Nanobody variants against sulfite reductase subunit beta

A tyrosine on a helix of the target marked this site, with leucines nearby, an arginine on the same helix and polar side chains on neighbouring strands. The target was bacterial sulfite reductase subunit beta, possibly just one domain of it, and the binder was a nanobody. Every structure here, and every gain, loss or tie in binding, was a computational estimate and not a measurement.

Target sequence: MSKIEPLLAKHELSSEGIVIRMTGCPNGCARSYLAEIGFVGTAYGRYNVHIGGDRQGLRLNKIWKENLDEASILNEVDELFHQFKLKRVGSESFGDFAFRTYFN

Starting nanobody: QVQLVESGGGSVQAGGSLRLSCAASGQTSSIDIYGWFRQAPGKEREGVAALIVADGEPYYADSVKGRFTVSLDNAKNTVYLQMNSLKPEDTALYYCAAYSIEGGGGGGSRILSYWGQGTQVTVSA

Predicted complex (target, then binder):
Amino acid sequence: MSKIEPLLAKHELSSEGIVIRMTGCPNGCARSYLAEIGFVGTAYGRYNVHIGGDRQGLRLNKIWKENLDEASILNEVDELFHQFKLKRVGSESFGDFAFRTYFN
Amino acid sequence: QVQLVESGGGSVQAGGSLRLSCAASGQTSSIDIYGWFRQAPGKEREGVAALIVADGEPYYADSVKGRFTVSLDNAKNTVYLQMNSLKPEDTALYYCAAYSIEGGGGGGSRILSYWGQGTQVTVSA
Repeated sequence: MSKIEPLLAKHELSSEGIVIRMTGCPNGCARSYLAEIGFVGTAYGRYNVHIGGDRQGLRLNKIWKENLDEASILNEVDELFHQFKLKRVGSESFGDFAFRTYFN
Repeated sequence: QVQLVESGGGSVQAGGSLRLSCAASGQTSSIDIYGWFRQAPGKEREGVAALIVADGEPYYADSVKGRFTVSLDNAKNTVYLQMNSLKPEDTALYYCAAYSIEGGGGGGSRILSYWGQGTQVTVSA
């Protein structure tokens, strides 16, 4: 998780307020399923990546990539931020951008 | 399986209050998140409130913050939406939803969703 902050800075997104949550416990930490980006542990050092939650915590995110290690997660998040900056419409949040782009 | 039954809808004058109830039955111990949604005619369904069962943390749409309160009575397996200071723009069909999060080991997470039939709320100017 600490390595996500440099990616936010790289894409000039540090002040965007993207809601990002991580859990190693898929049954006990439900708030990660409401985040704009959620990482849900599947094994030691492995996570499913969920995107598309809204900033208010009212839309569940959806699974996007499964069972990624840290290096893969960082690469995928880097590309997601790049696409967000490139294809963002108006002032939409990251979660709304992702919902519109990858699940419609 | 989980069944959700909403009640408490009706007509009220602007500025009034209503309390919606959502009675959950079946395998309710598996529910991780309750949500309230609404859909006005000609509009897309929108989230109104959500509640995380484990710690009671609530979430609200900006349009209802300070006016609506979501709560859970664990003994009755009933989730409530207290709606105060109602406005005509709150007129909608209100739905209760419940989400059960399963899995997440080596296979990935599954979300099972359950929905009620909806209860109508009408707010007159």

Numbering runs sequentially along each chain, with no antibody scheme. At the start, binder I33 and I52 lay against target A30 and L34, while binder D55 and E57 formed salt bridges with target R31. In CDR3, Y99, I101, S109 and I111 gathered around the target's tyrosine, Y33, and its L60. Each variant was made from and compared with the working design, the best so far.

The first variant swapped Y to F at position 59, Y to G at 99 and G to L at 106; predicted affinity fell sharply. Binder Y59 had rested on target L34 and G57, Y99 on L60, and G106 had grazed T42. The variant could not be placed reliably. Losing the ring at 99 was a plausible cause, though not separable from the other swaps.

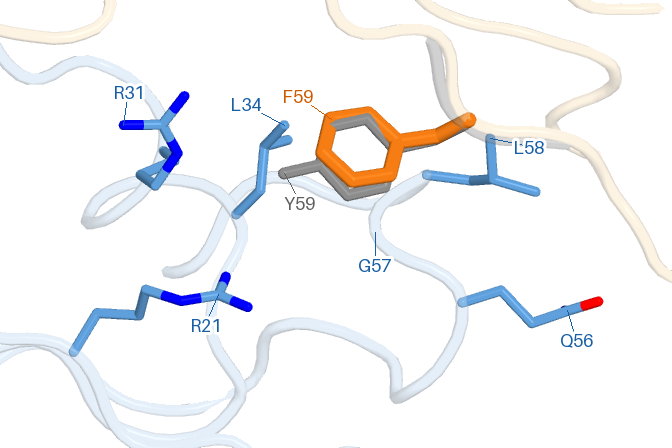
Y to F at 59, laid onto the earlier pose near target L34 and G57, with the old side chain gray, the new one orange and target residues blue. Here and below, any dashes link polar atoms that lie close in one sampled model; the discussion ignores those that don't recur across predictions.

The consequence of Y to F at position 59, Y to M at 99 and G to D at 104 was weaker predicted binding. Methionine kept a greasy side chain at 99, while aspartate put a charge where glycine had brushed target P26. The pose was uncertain, so contacts could not explain the loss.

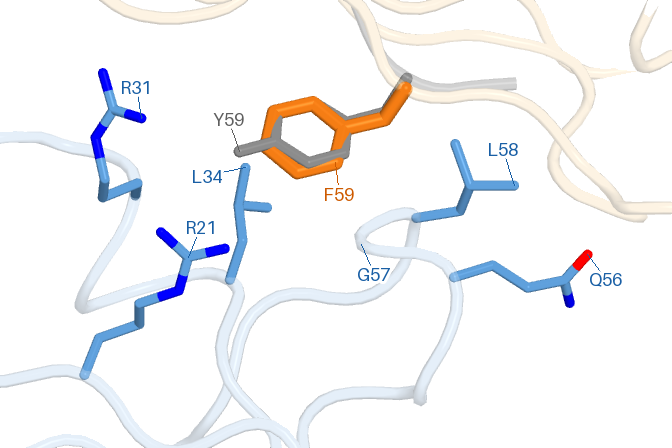
Y to F at 59, with target L34, G57 and L58.

Bearing Y to V at position 59 and Y to F at 99, the binder was expected to bind less strongly. Valine shortened the side chain facing target L34, and phenylalanine removed only a hydroxyl from the residue facing L60. Again no dependable pose emerged, and either swap could have been responsible.

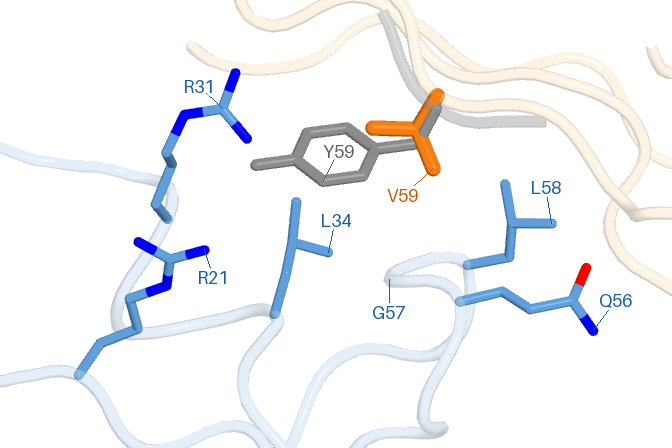
Y to V at 59, with target L34, G57 and L58.

For I to K at position 33 of CDR1, affinity was estimated to be far below the working design's. The isoleucine had sat against target A30 and L34, and the lysine variant had no settled pose. This nonpolar patch probably offered nothing to compensate a buried charge.

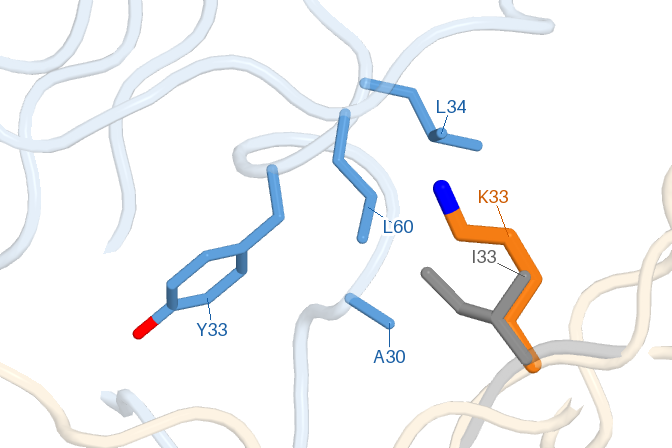
I to K at binder position 33, laid onto the earlier pose beside target A30 and L34.

With S to E at position 109 and I to V at 111, predicted affinity increased. Serine had hydrogen-bonded to target Y33. The longer glutamate kept that bond, reached target N48 and H50 with further hydrogen bonds, and leaned on I63. Valine stayed on target L60 but left Y33. A carboxylate among these donors made chemical sense, although the pair shared the credit. This became the working design.

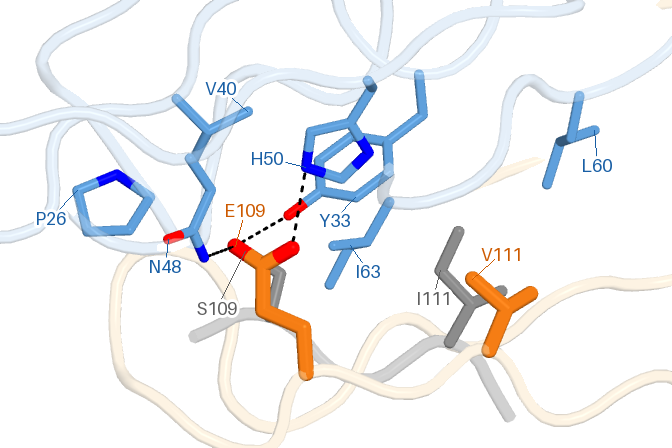
S to E at 109 and I to V at 111, with target Y33, N48, H50 and L60.

The consequence of Y to N at position 59 was stronger modelled binding. Tyrosine had lain against target L34 and G57. Asparagine gave up L34, stayed against G57 and hydrogen-bonded to its backbone. A short neutral amide apparently suited this loop better than a large ring. The swap was carried forward.

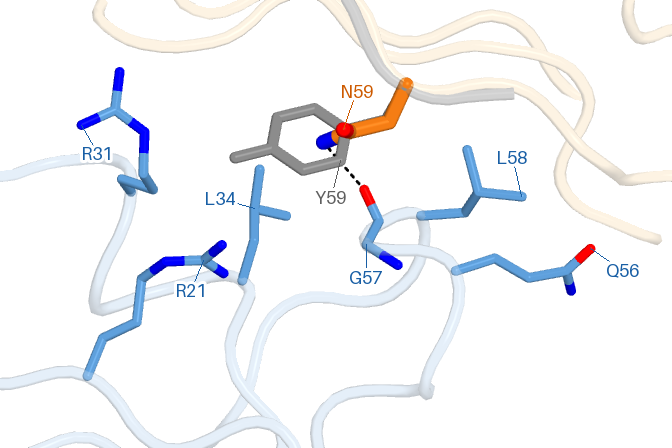
Y to N at 59, with target L34, Q56 and G57.

Bearing A to T at position 50, I to K at 101 and G to I at 105, the binder was predicted to hold the target less tightly. Threonine went from alanine's faint touch to packing against target L58 and bonding to the G57 backbone, while binder N59 lost its own bond there. Lysine kept target Y33 but lost A30, and I105 met P26. Binder E109 also lost its bond to target H50. The new contacts seemed to come at the expense of established ones.

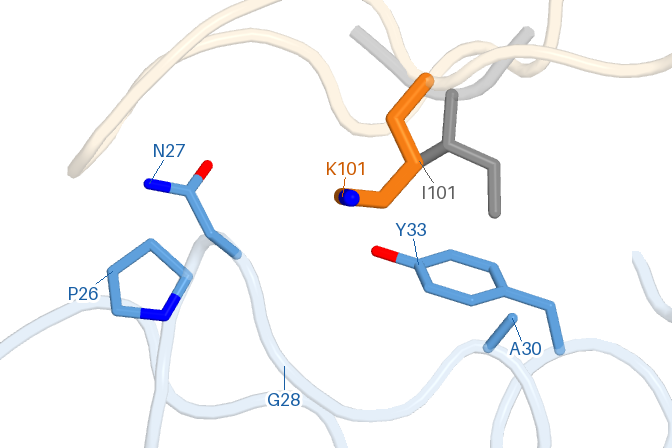
I to K at 101, with target A30 and Y33.

For D to S at position 55, N to F at 59 and Y to N at 99, estimated affinity was much lower. The swaps removed the side chains that paired with target R31, bonded to G57 and covered L60. No credible pose remained to show which mattered most.

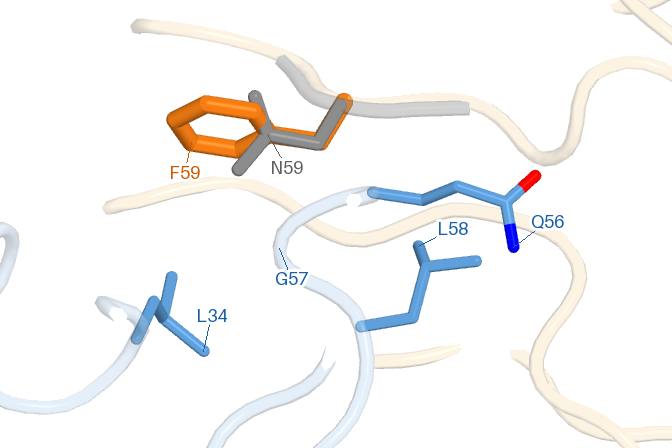
N to F at 59, laid onto the earlier pose near target L34 and G57.

With G to F at position 105, predicted affinity roughly matched the working design's. Glycine had skimmed target V40, G41 and T42, and the ring settled on T42 and A43. Bulk seemed tolerated here but brought no clear benefit, and the swap was not kept.

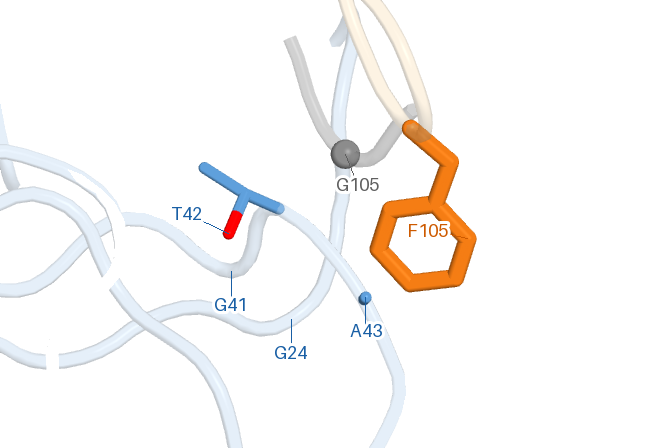
G to F at 105 near target T42 and A43, with the old binder laid onto the new pose.

The consequence of I to L at position 33, G to I at 104 and G to S at 107 was weaker computed binding. In the working design, binder I33 touched target L60 as well as A30 and L34; leucine kept only L60. I104 met target C29, and S107 merely brushed E66. Losing contact with the helix may have cost more than the loop gained.

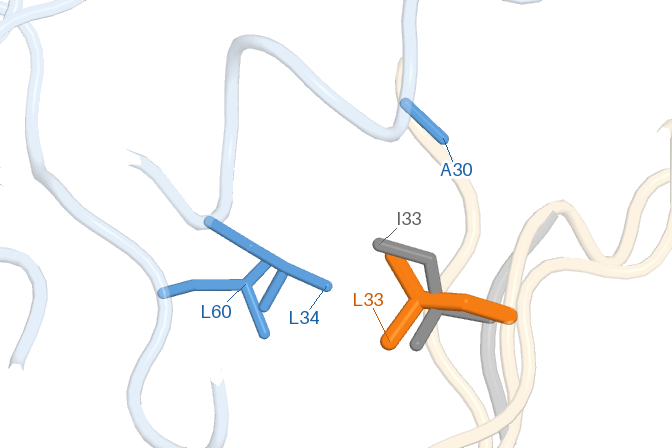
I to L at binder position 33, with target A30, L34 and L60.

Bearing Y to I at position 99, I to Y at 101 and G to Y at 105, the binder was expected to bind far less strongly. The swaps took the ring away from target L60 and added rings at positions that had faced Y33 and V40. The model found no trustworthy placement, leaving the cause open.

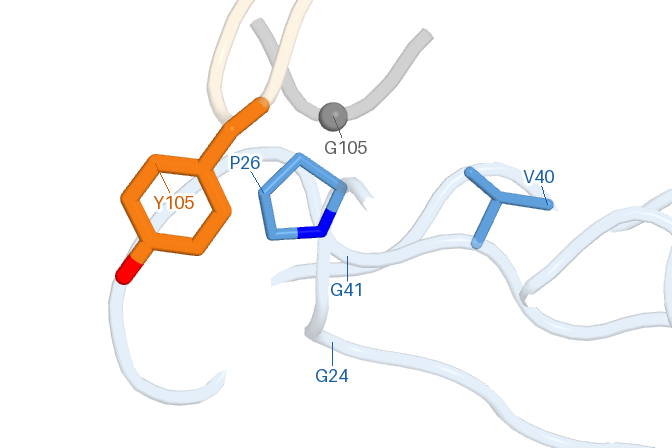
G to Y at 105, with target P26, V40 and G41.

For V to I at position 111, affinity was estimated to be lower. Valine by now lay against target Y33, whereas isoleucine lay against L60. The extra carbon may have fitted less well, and this reversal suggested that valine had contributed to the earlier paired gain.

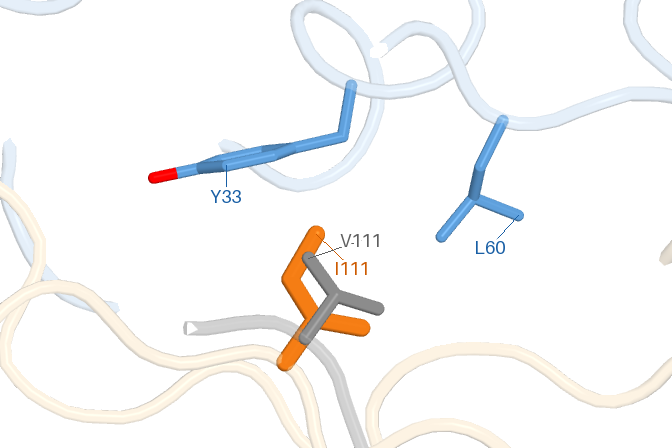
V to I at 111, with target Y33 and L60.

With D to S at position 32 and V to Y at 111, predicted affinity dropped steeply. Position 32 only grazed target A30 either way. The tyrosine spread over target Y33, L60 and N61, and hydrogen-bonded to H50 and the N61 backbone. However, binder I33 lost target L60 and binder E109 lost target I63. Despite its added contacts, the ring perhaps crowded its neighbours.

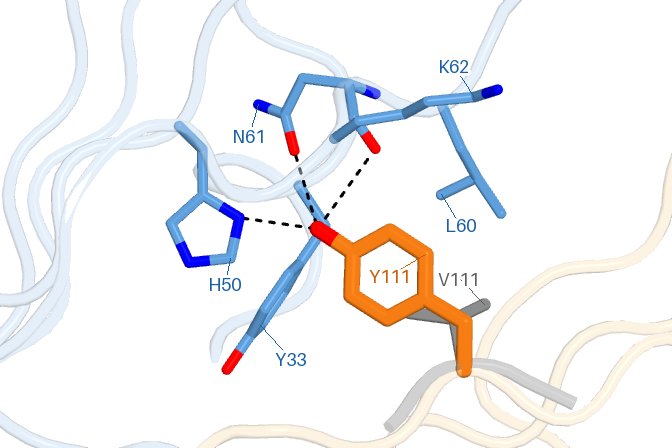
V to Y at 111, with target Y33, H50, L60 and N61.

The consequence of I to W at position 101, G to R at 103 and G to S at 108 was stronger predicted binding. Tryptophan kept target Y33 and exchanged A30 for L60. Arginine hydrogen-bonded to Y33 from a position with no steady contact before, and serine just touched E66. The backbone of binder G107 gained a bond to target N48. Binder I33 lost target L60, and E109 stopped packing on Y33 and I63 but kept its hydrogen bonds. Fuller enclosure of the tyrosine was a plausible reason, though no swap was isolated. All three entered the working design.

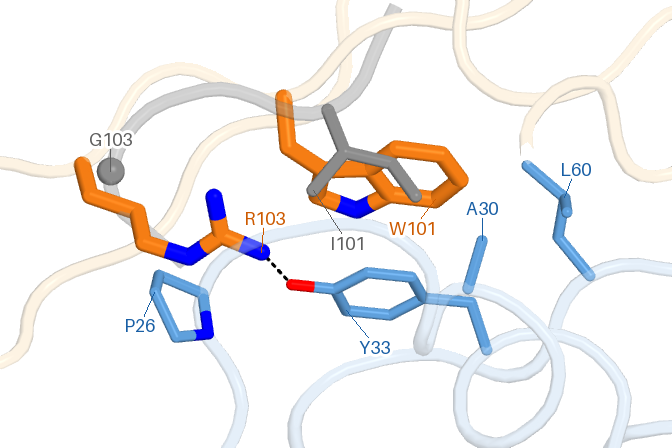
I to W at 101 and G to R at 103, with target A30, Y33 and L60.

Bearing A to V at position 54, Y to G at 99 and E to V at 109, the binder was modelled as binding much more weakly. Alanine had sat against target G28 and tyrosine against L60, and valine could not replace glutamate's bonds to Y33, N48 and H50. Without a reliable pose, the loss could not be apportioned.

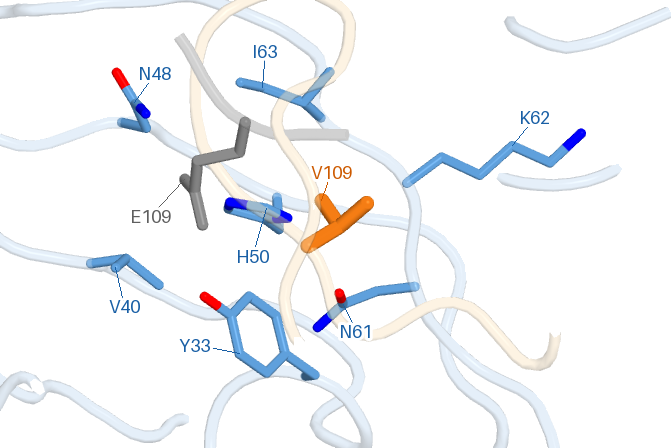
E to V at 109, laid onto the earlier pose near target Y33, N48 and H50.

For N to D at position 59, estimated affinity was far lower. Asparagine had bonded to the backbone of target G57, and the aspartate variant had no convincing pose. The two are nearly the same shape, so the added charge or the loss of the amide's hydrogen-bond donor was the likely cause.

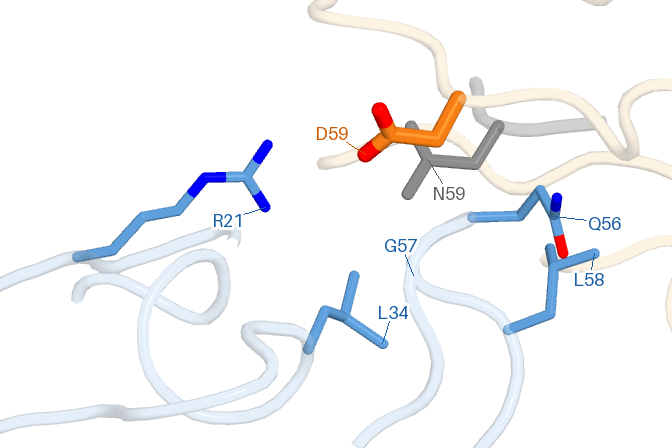
N to D at 59, with target Q56, G57 and L58.

The best design carried N59, W101, R103, S108, E109 and V111. It was predicted to bind far better than the starting nanobody, with a confidently modelled interface.

Final sequence: QVQLVESGGGSVQAGGSLRLSCAASGQTSSIDIYGWFRQAPGKEREGVAALIVADGEPNYADSVKGRFTVSLDNAKNTVYLQMNSLKPEDTALYYCAAYSWERGGGGSERVLSYWGQGTQVTVSA

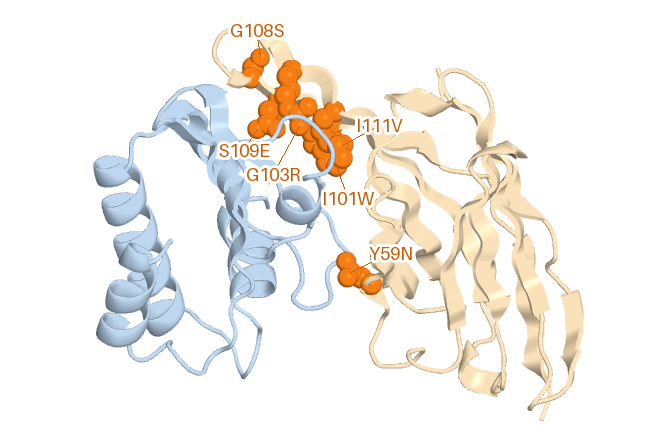
The final complex, with the target pale blue, the binder pale orange and side chains that differ from the start as orange spheres.

The predictions favored a binder that surrounded target Y33 with both packing and hydrogen bonds: tryptophan at 101 bridging to L60, arginine at 103, and glutamate at 109 reaching N48 and H50, although each arrived alongside other swaps. They favored isoleucine at binder position 33 against target A30 and L34, a neutral amide at 59 beside the G57 backbone, and a small valine at 111. The best design also retained I52 and D55 against target R31, and Y99 against L60. Every variant that replaced Y99 lost its dependable pose, though none changed it alone. The clearest things to avoid were lysine at binder position 33, aspartate at 59 and extra bulk at 111, and added contacts did not by themselves mean better predicted binding.